Client: A phenylalanine of the target sits on a strand, among small and hydrophobic neighbours in the binding site. What protein is this, and what do we start from?

Consultant: It is Craniofacial development protein 2-like from Diabrotica, possibly just one domain, and we start from a 64-residue minibinder. All structures and outcomes here are computed, not measured, so real binding may differ.

Client: The target is: MLCVYALQTGLGENERRAFYDQLGEVLSDIPSKEKVIIGGDFNAHVGQSKAEYEAIHGGLGFGTTNEAGDDMLEFATALDMAIVNTFFKKRETQLITYKSGQHQSQIDYFMIRKEDIRECKDCKVIVSETVSQQHKLLVLDFEVKSETKPKYRKGPQK

The starting binder is: MPAYYAYQNKKGQLYFPVYDPEKKRLTIILIILDGEPIEINPEKDPEEWKKFSEELIEEVKKLQ

Here is the predicted structure of the unmutated complex.
Amino acid sequence: MLCVYALQTGLGENERRAFYDQLGEVLSDIPSKEKVIIGGDFNAHVGQSKAEYEAIHGGLGFGTTNEAGDDMLEFATALDMAIVNTFFKKRETQLITYKSGQHQSQIDYFMIRKEDIRECKDCKVIVSETVSQQHKLLVLDFEVKSETKPKYRKGPQK
Amino acid sequence: MPAYYAYQNKKGQLYFPVYDPEKKRLTIILIILDGEPIEINPEKDPEEWKKFSEELIEEVKKLQ
């Protein structure tokens, strides 16, 4: 069974900690044999280097790591969730998920159980003529071994 | 026939899964809107939904 999970944006430091606690609780309730894909705006810079996070970071990110990015990387490590974007070598225009004026960043990600990363065949950003927004489209190609419909779950809410 | 599902949360995040049975590939398109959600309900306006989804899928295919 494939679960897709929406993430709420714009969280402060205390709200971010509460969010990851709730997300961790949700993930703990999902049987480990079930496929889980989490996508959303994490408002975090995980950076281009995997450093000590080699189990869940592919080393192909963008920019530098910030404090919110360290929190996301710690969460991903604790929950064994790979940050999918960082496993695919792309030009910068296909890594940058957010652009406003001269500001460019990677803040939108897919996460998947690390054992399932090999089933991800591509992850890239595209610029859509249909939806013209500061956030660019993030596209994940995933290999399906069985006929399973995706289930949608809302992100943690307070 | 591929099943196309899209879900929009309160923050305007939209997931658009597209299944290709020939390649056994699921493509998920994450759309994040800055503050203004898209109000397209497939149950209330299936024609508007169809137009939106077809345009988006076609654009994604061209850019892959």

How do they meet?

Consultant: That phenylalanine is the target's Phe110. The binder's third strand runs past it, forming backbone hydrogen bonds with target residues Leu138, Leu140, Phe142 and Val144. Its other strands and its helix add side-chain contacts. Each round mutates the best binder so far, called the reference.

Client: What happens with Y5W, Y15F, L30T and V60L?

Consultant: Predicted affinity decreases sharply, and the variant has no reliable pose. In the reference, binder Leu30 rests against the target's Gly39, Gly40, Phe110 and Leu138, while binder Tyr15 hydrogen-bonds to the target backbone. Threonine offers less hydrophobic surface and phenylalanine lacks the hydroxyl, but no single mutation can be blamed.

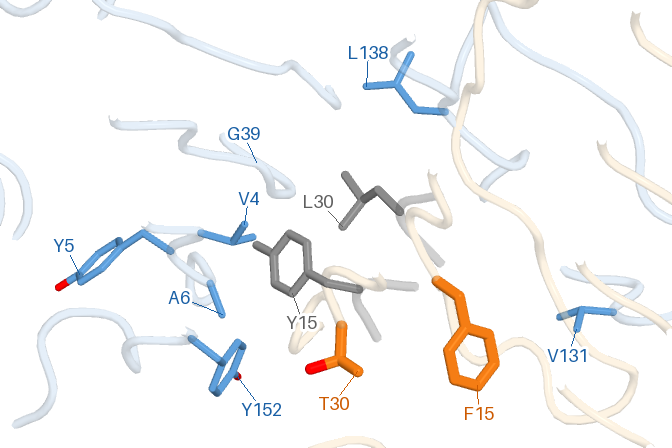
L30T and Y15F laid onto the earlier pose near target Val4, Gly39 and Leu138, with old side chains gray, new ones orange and target residues blue. Here and below, any dashes link polar atoms that lie close in one sampled model; the text counts only contacts that most of the models share.

Client: And I28T with Q64E?

Consultant: This pair ranks far worse, with no dependable placement. Ile28, on the binder's third strand, normally lies against the target's Ile37 and Phe110. Threonine may bring an unwelcome hydroxyl into that hydrophobic patch, and the new terminal glutamate could repel the target's Asp141.

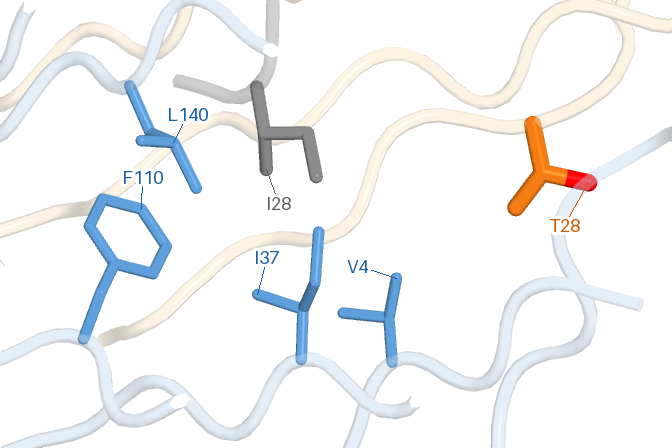
I28T laid onto the earlier pose beside target Ile37, Phe110 and Leu140.

Client: How about L30E and D34S?

Consultant: Computed binding is about unchanged, so the reference stays. Binder Glu30 keeps the backbone bond to the target's Leu138, but trades leucine's packing for contact with the like-charged target Asp108. In the binder's loop, Ser34 loses the hydrogen bond to target His135. New contacts elsewhere, such as binder Ile32 on target Thr97, may compensate.

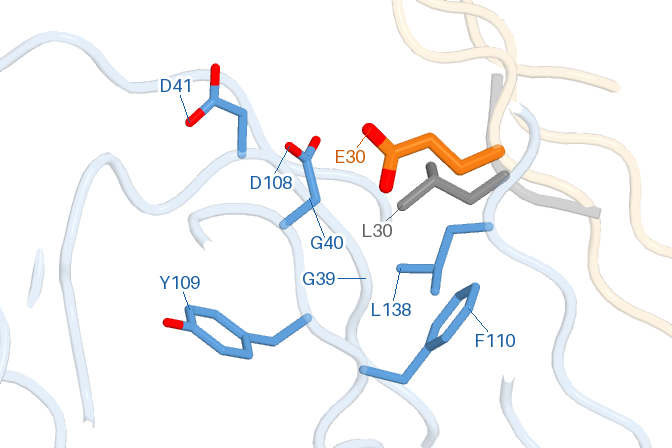
L30E near target Asp108, Phe110 and Leu138.

Client: What do Q13G and L26K do?

Consultant: They are predicted to weaken binding greatly, and the pose becomes uncertain. Glycine cannot make the side-chain hydrogen bond from binder Gln13 to the backbone of target Leu7, and may loosen the second strand. Lysine puts a charge where binder Leu26 meets target Leu2. Either could matter.

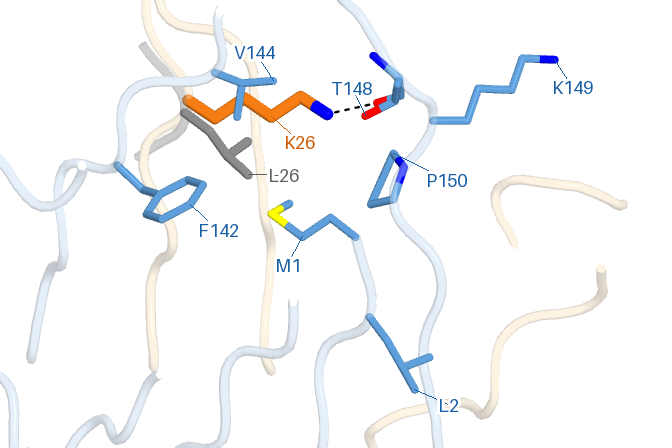
L26K near target Leu2, Phe142 and Pro150.

Client: Take Y7H with Q13R.

Consultant: The variant ranks worse and cannot be placed with confidence. Tyr7, on the binder's first strand, leans on the target's Tyr152, and histidine offers a smaller, more polar ring. Arginine may be too long to reproduce binder Gln13's hydrogen bond, though both explanations are inferences.

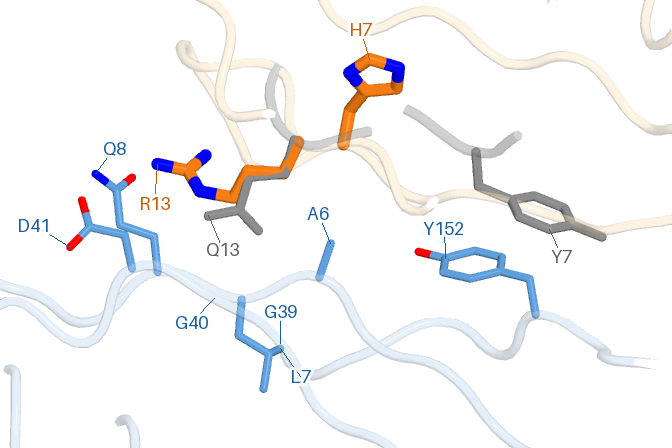
Q13R and Y7H near target Leu7, Gln8 and Tyr152.

Client: What about Q13W, L30R, F52E and E59S?

Consultant: Computed binding goes down, again without a trustworthy pose. Besides adding bulk to two strands, these alter the binder's helix, where Phe52 covers target Thr130 and Val131, and Glu59 hydrogen-bonds to target Ser128. Glutamate is a poor substitute for a ring and serine has little reach, but the effects cannot be separated.

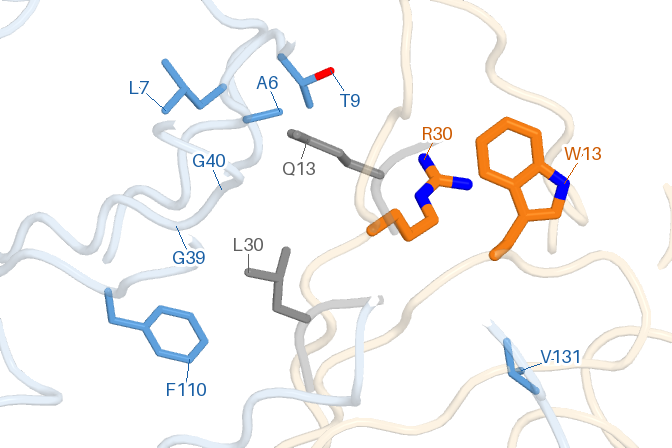
L30R and Q13W laid onto the earlier pose near target Leu7, Gly39 and Phe110.

Client: And the aromatic pair, Q13F and L30Y?

Consultant: Predicted affinity decreases, and no convincing complex emerges. Phenylalanine cannot supply the side-chain hydrogen bond to target Leu7. Tyrosine may be too large for the space that binder Leu30 fills between the target's glycines and Phe110.

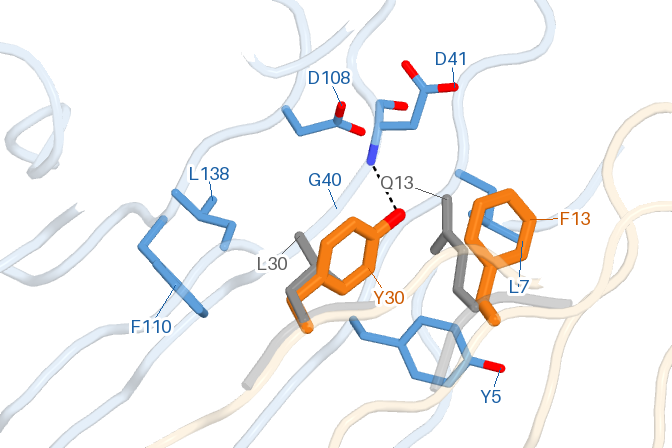
L30Y and Q13F near target Leu7, Gly40 and Phe110.

Client: How do R25S, L26I, L56V and L63Y fare?

Consultant: They rank worse, with the docking left uncertain. In the reference, binder Arg25 touches target Lys121, binder Leu26 touches target Leu2, and the helix's Leu63 touches target Ile126. Shortening, rebranching or enlarging these side chains could spoil the fit, as could trimming binder Leu56.

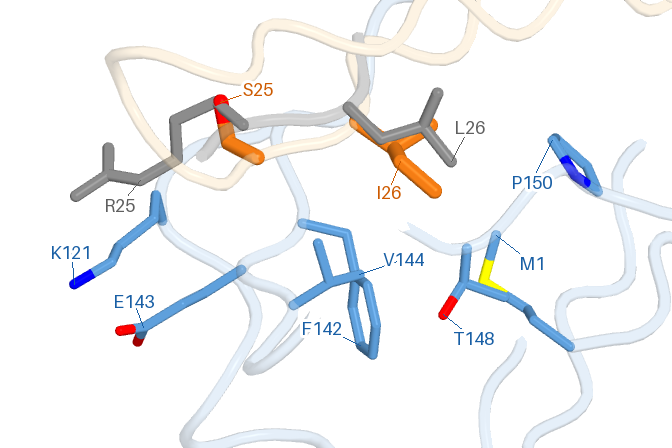
L26I and R25S near target Lys121, Phe142 and Pro150.

Client: What comes of Y5W and Y7M?

Consultant: The ranking hardly moves, and neither is kept. The binder's tyrosines lie against target Lys149, Pro150 and Tyr152, whereas their replacements make no lasting contact. Those first-strand contacts seem dispensable, although new hydrogen bonds from binder Asp34 to target Ser132 and Gln134 may hide a cost.

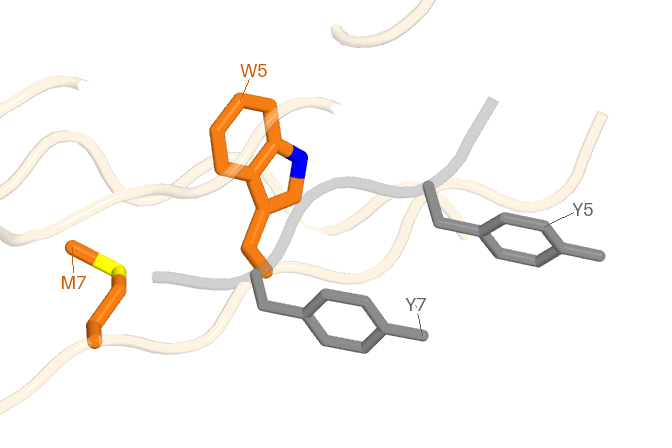
Y5W and Y7M, with the old binder laid onto the new pose and no target residue close enough to draw.

Client: Consider N9D, Y15F, P17V and D34T.

Consultant: These are predicted to strengthen binding, and all four enter the reference. Binder Phe15 gives up tyrosine's hydrogen bonds but reaches the target's Phe110, while staying on its Val4, Ala6 and Gly39. Binder Val17 still touches target Pro150, and valine generally suits a strand better than proline. Binder Asp9 and Thr34 make little contact. Better hydrophobic packing is a plausible cause, though the credit is shared. The bond from binder Gln13 disappears, so it is evidently not essential.

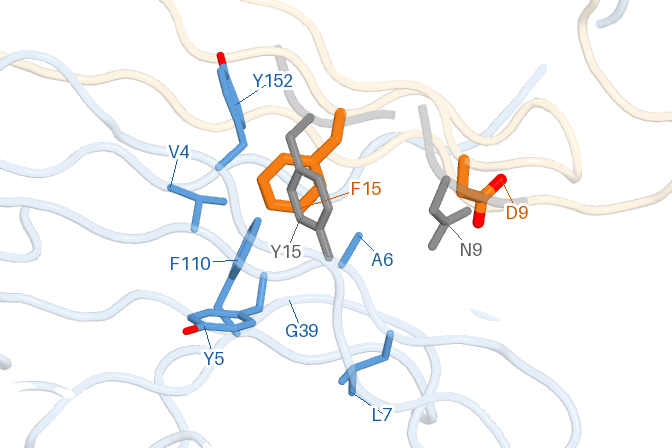
Y15F and N9D near target Val4, Ala6, Leu7 and Phe110.

Client: What follows from Y7E and L30I?

Consultant: Predicted affinity increases, and both are carried forward. Binder residue 7 moves from the target's Tyr152 to its Lys154, an opposite charge for glutamate. Binder Ile30 sits on target Gly39 and Phe110 and keeps the backbone bond to Leu138. Its branching near the backbone may steady the strand, and binder Val17 and Ile28 now reach target Val4.

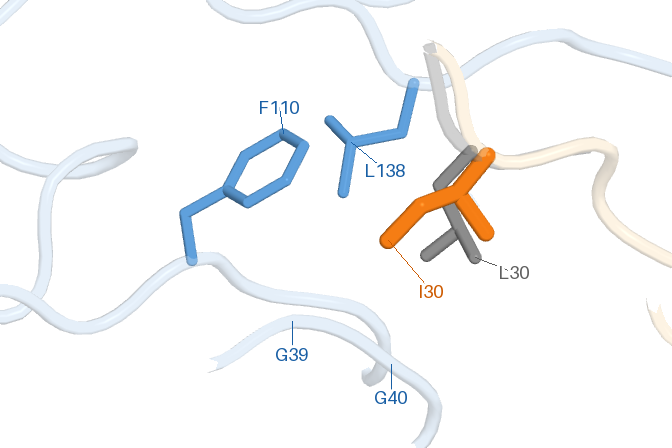
L30I beside target Gly39, Phe110 and Leu138.

Client: How about D9L, I28L, F52D and L56I?

Consultant: Computed binding goes down steeply, and the pose is no longer reliable. Binder Ile28 nests among target Val4, Ile37, Phe110 and Leu140, where leucine's different branching may fit poorly. Aspartate also removes the helix's aromatic cover over target Thr130 and Val131, so position 28 need not be responsible.

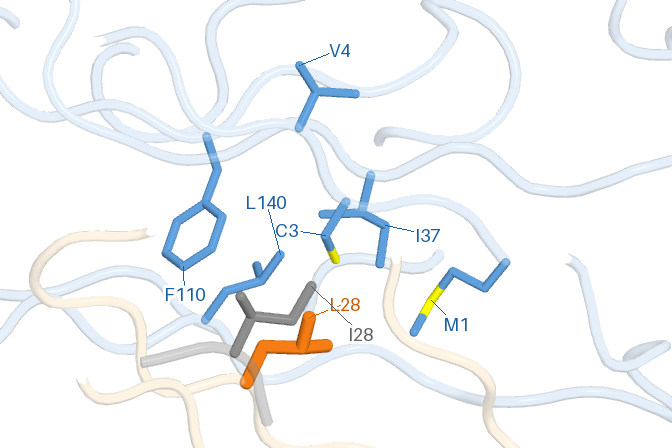
I28L among target Val4, Ile37, Phe110 and Leu140.

Client: And V17I, I32M, L63I and Q64E?

Consultant: That combination ranks worse. The new binder isoleucines keep the old contacts, and Met32 in the loop extends to target Val125 and Leu137. Binder Gln64, however, hydrogen-bonds to target Asp141, and glutamate replaces that bond with neighbouring negative charges. Repulsion is a likely, unproven explanation.

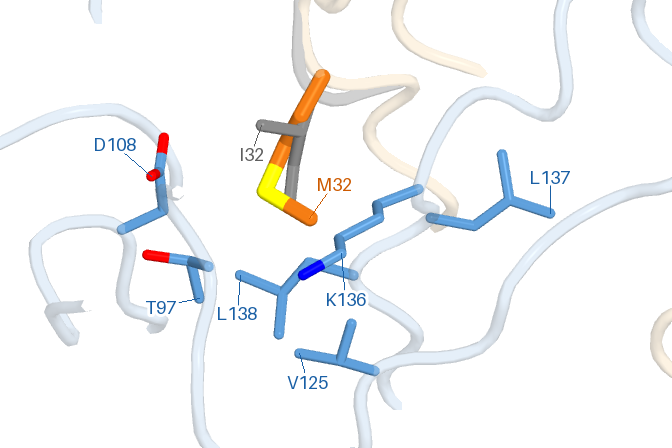
I32M near target Thr97, Asp108, Val125 and Leu137.

Client: What is the result of R25E and I28A?

Consultant: They are predicted to weaken binding severely, leaving no credible pose. Alanine is probably too small to fill binder Ile28's place against target Phe110. Glutamate also reverses the charge of binder Arg25, which lies on target Lys121 and Phe142.

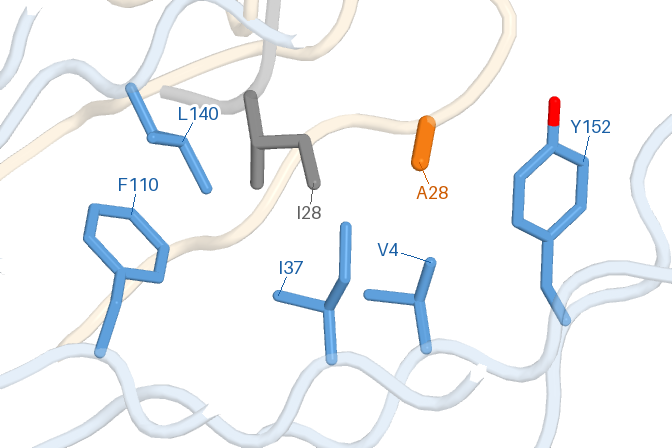
I28A laid onto the earlier pose near target Val4, Ile37 and Phe110.

Client: What do Y19F and I31V bring?

Consultant: Computed binding goes up, and both join the reference. Phe19, on the binder's second strand, stays on target Val144, a hydrophobic contact that needs no hydroxyl. Val31, on the third strand, keeps target His135 and Leu137 and adds Val131. The smaller side chain may seat more snugly, but these modest contact changes only partly explain the gain.

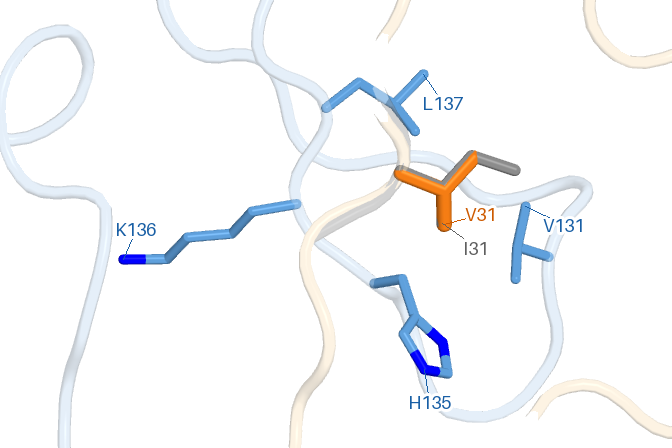
I31V beside target Val131, His135 and Leu137.

Client: Take L26W with Q64H.

Consultant: Predicted affinity decreases greatly, despite new contacts. Binder Trp26 leaves target Leu2 for Met1, Val144 and Lys149, while binder His64 keeps a bond to target Asp141 and adds one to Lys124. Meanwhile, the binder loses its packing on target Val4 and Ala6, suggesting that the large ring shifts the sheet away from the central patch.

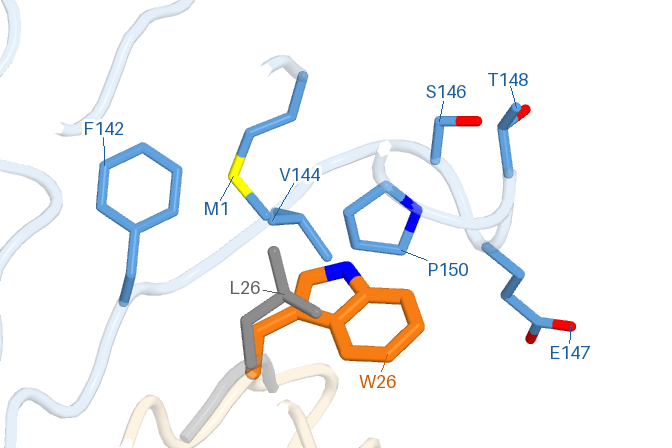
L26W near target Met1, Phe142, Val144 and Pro150.

Client: How do D9V, F15W, R25H and E36D compare?

Consultant: They rank far worse. Binder Trp15 spreads from target Ala6 onto Val4, Tyr5, Gly39 and Tyr152, and binder Val9 shifts from target Gln8 to Ala6. Binder His25 loses target Lys121, while binder Asp36 stays peripheral. The contacts do not clearly explain so large a drop.

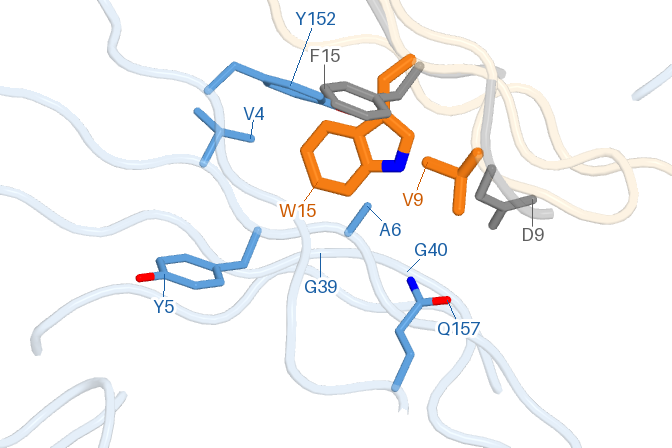
F15W and D9V near target Val4, Ala6, Gly39 and Tyr152.

Client: What about Y5R, K11L, F19W and K24R?

Consultant: Computed binding goes down a long way. Binder Arg5 keeps target Tyr152, and binder Leu11 only grazes the target. Binder Trp19 adds target Pro150, and binder Arg24 gains hydrogen bonds to the backbone of target Lys145 and Ser146. Packing on target Val4 and Glu129 is lost, but the cause of the decline remains unclear.

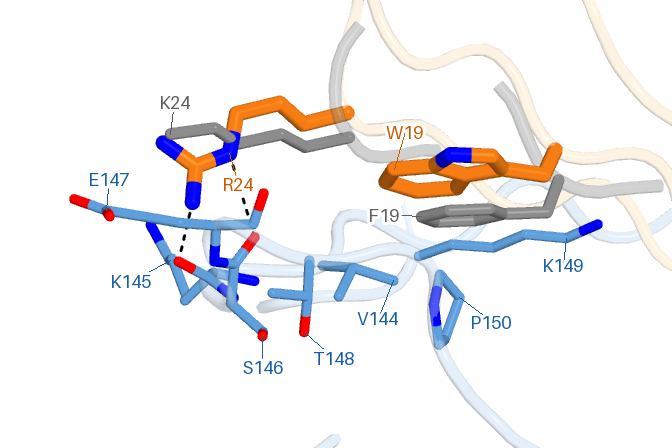
K24R and F19W near target Val144, Lys145, Ser146 and Pro150.

Client: And K10E with I28V?

Consultant: Predicted affinity holds roughly level, so the reference stands. Binder position 10 has little contact either way. Binder Val28 lets go of target Val4, Ile37 and Leu140, but keeps Phe110 and the backbone bond to Leu140. Unlike threonine, leucine or alanine, valine is both hydrophobic and branched like isoleucine, which may be why it is tolerated.

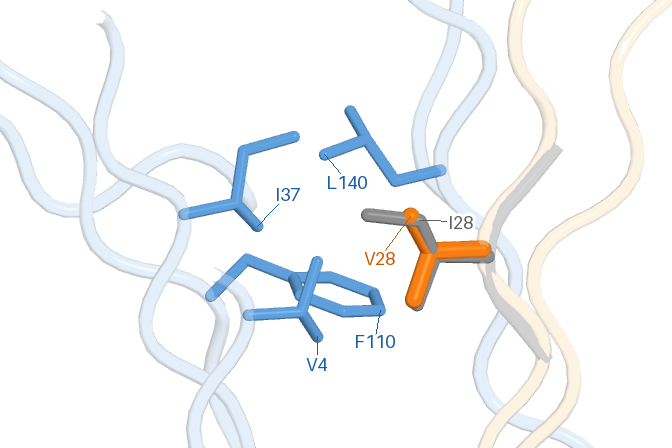
I28V among target Val4, Ile37, Phe110 and Leu140.

Client: Which design comes out best overall?

Consultant: The one carrying Y7E, N9D, Y15F, P17V, Y19F, L30I, I31V and D34T. It ranks far better than the start, with a confidently predicted interface. Its sequence is: MPAYYAEQDKKGQLFFVVFDPEKKRLTIIIVILTGEPIEINPEKDPEEWKKFSEELIEEVKKLQ

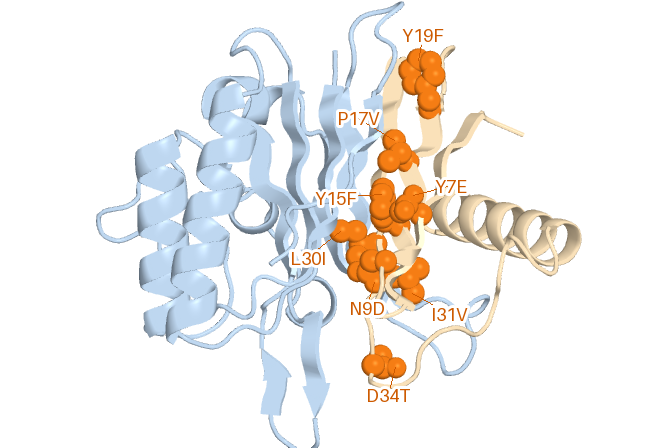
The whole final complex, with the target pale blue, the binder pale orange and the side chains that differ from the start as orange spheres.

Client: So what does this target want from a binder?

Consultant: The predictions favor a strand that pairs with the target's backbone from Lys136 to Val144 and presents moderately sized hydrophobic side chains. That means binder Leu26 against target Leu2 and Phe142, isoleucine or valine at 28 against target Phe110, and isoleucine at 30, although glutamate is tolerated there. Binder Val31 and Ile32 continue the packing, while Phe15, Val17 and Phe19 cover target Ala6, Val4 and Val144.

At the edges, the favored design pairs binder Glu7 with target Lys154 in a salt bridge, and uses neutral Gln64 to hydrogen-bond to target Asp141. Its helix keeps Phe52 over target Val131, Glu59 bonded to target Ser128 and Thr130, and Leu63 on target Ile126.

Since mutations come in groups, the warnings are tentative. The predictions disfavor threonine, alanine or leucine at binder position 28, replacing Leu26, arginine or tyrosine at 30, and acids at 52 or 64. Tryptophan at 15, 19 or 26 also appears in much poorer variants, so they favor a close fit around the target's Phe110 over extra bulk that merely touches more of its surface.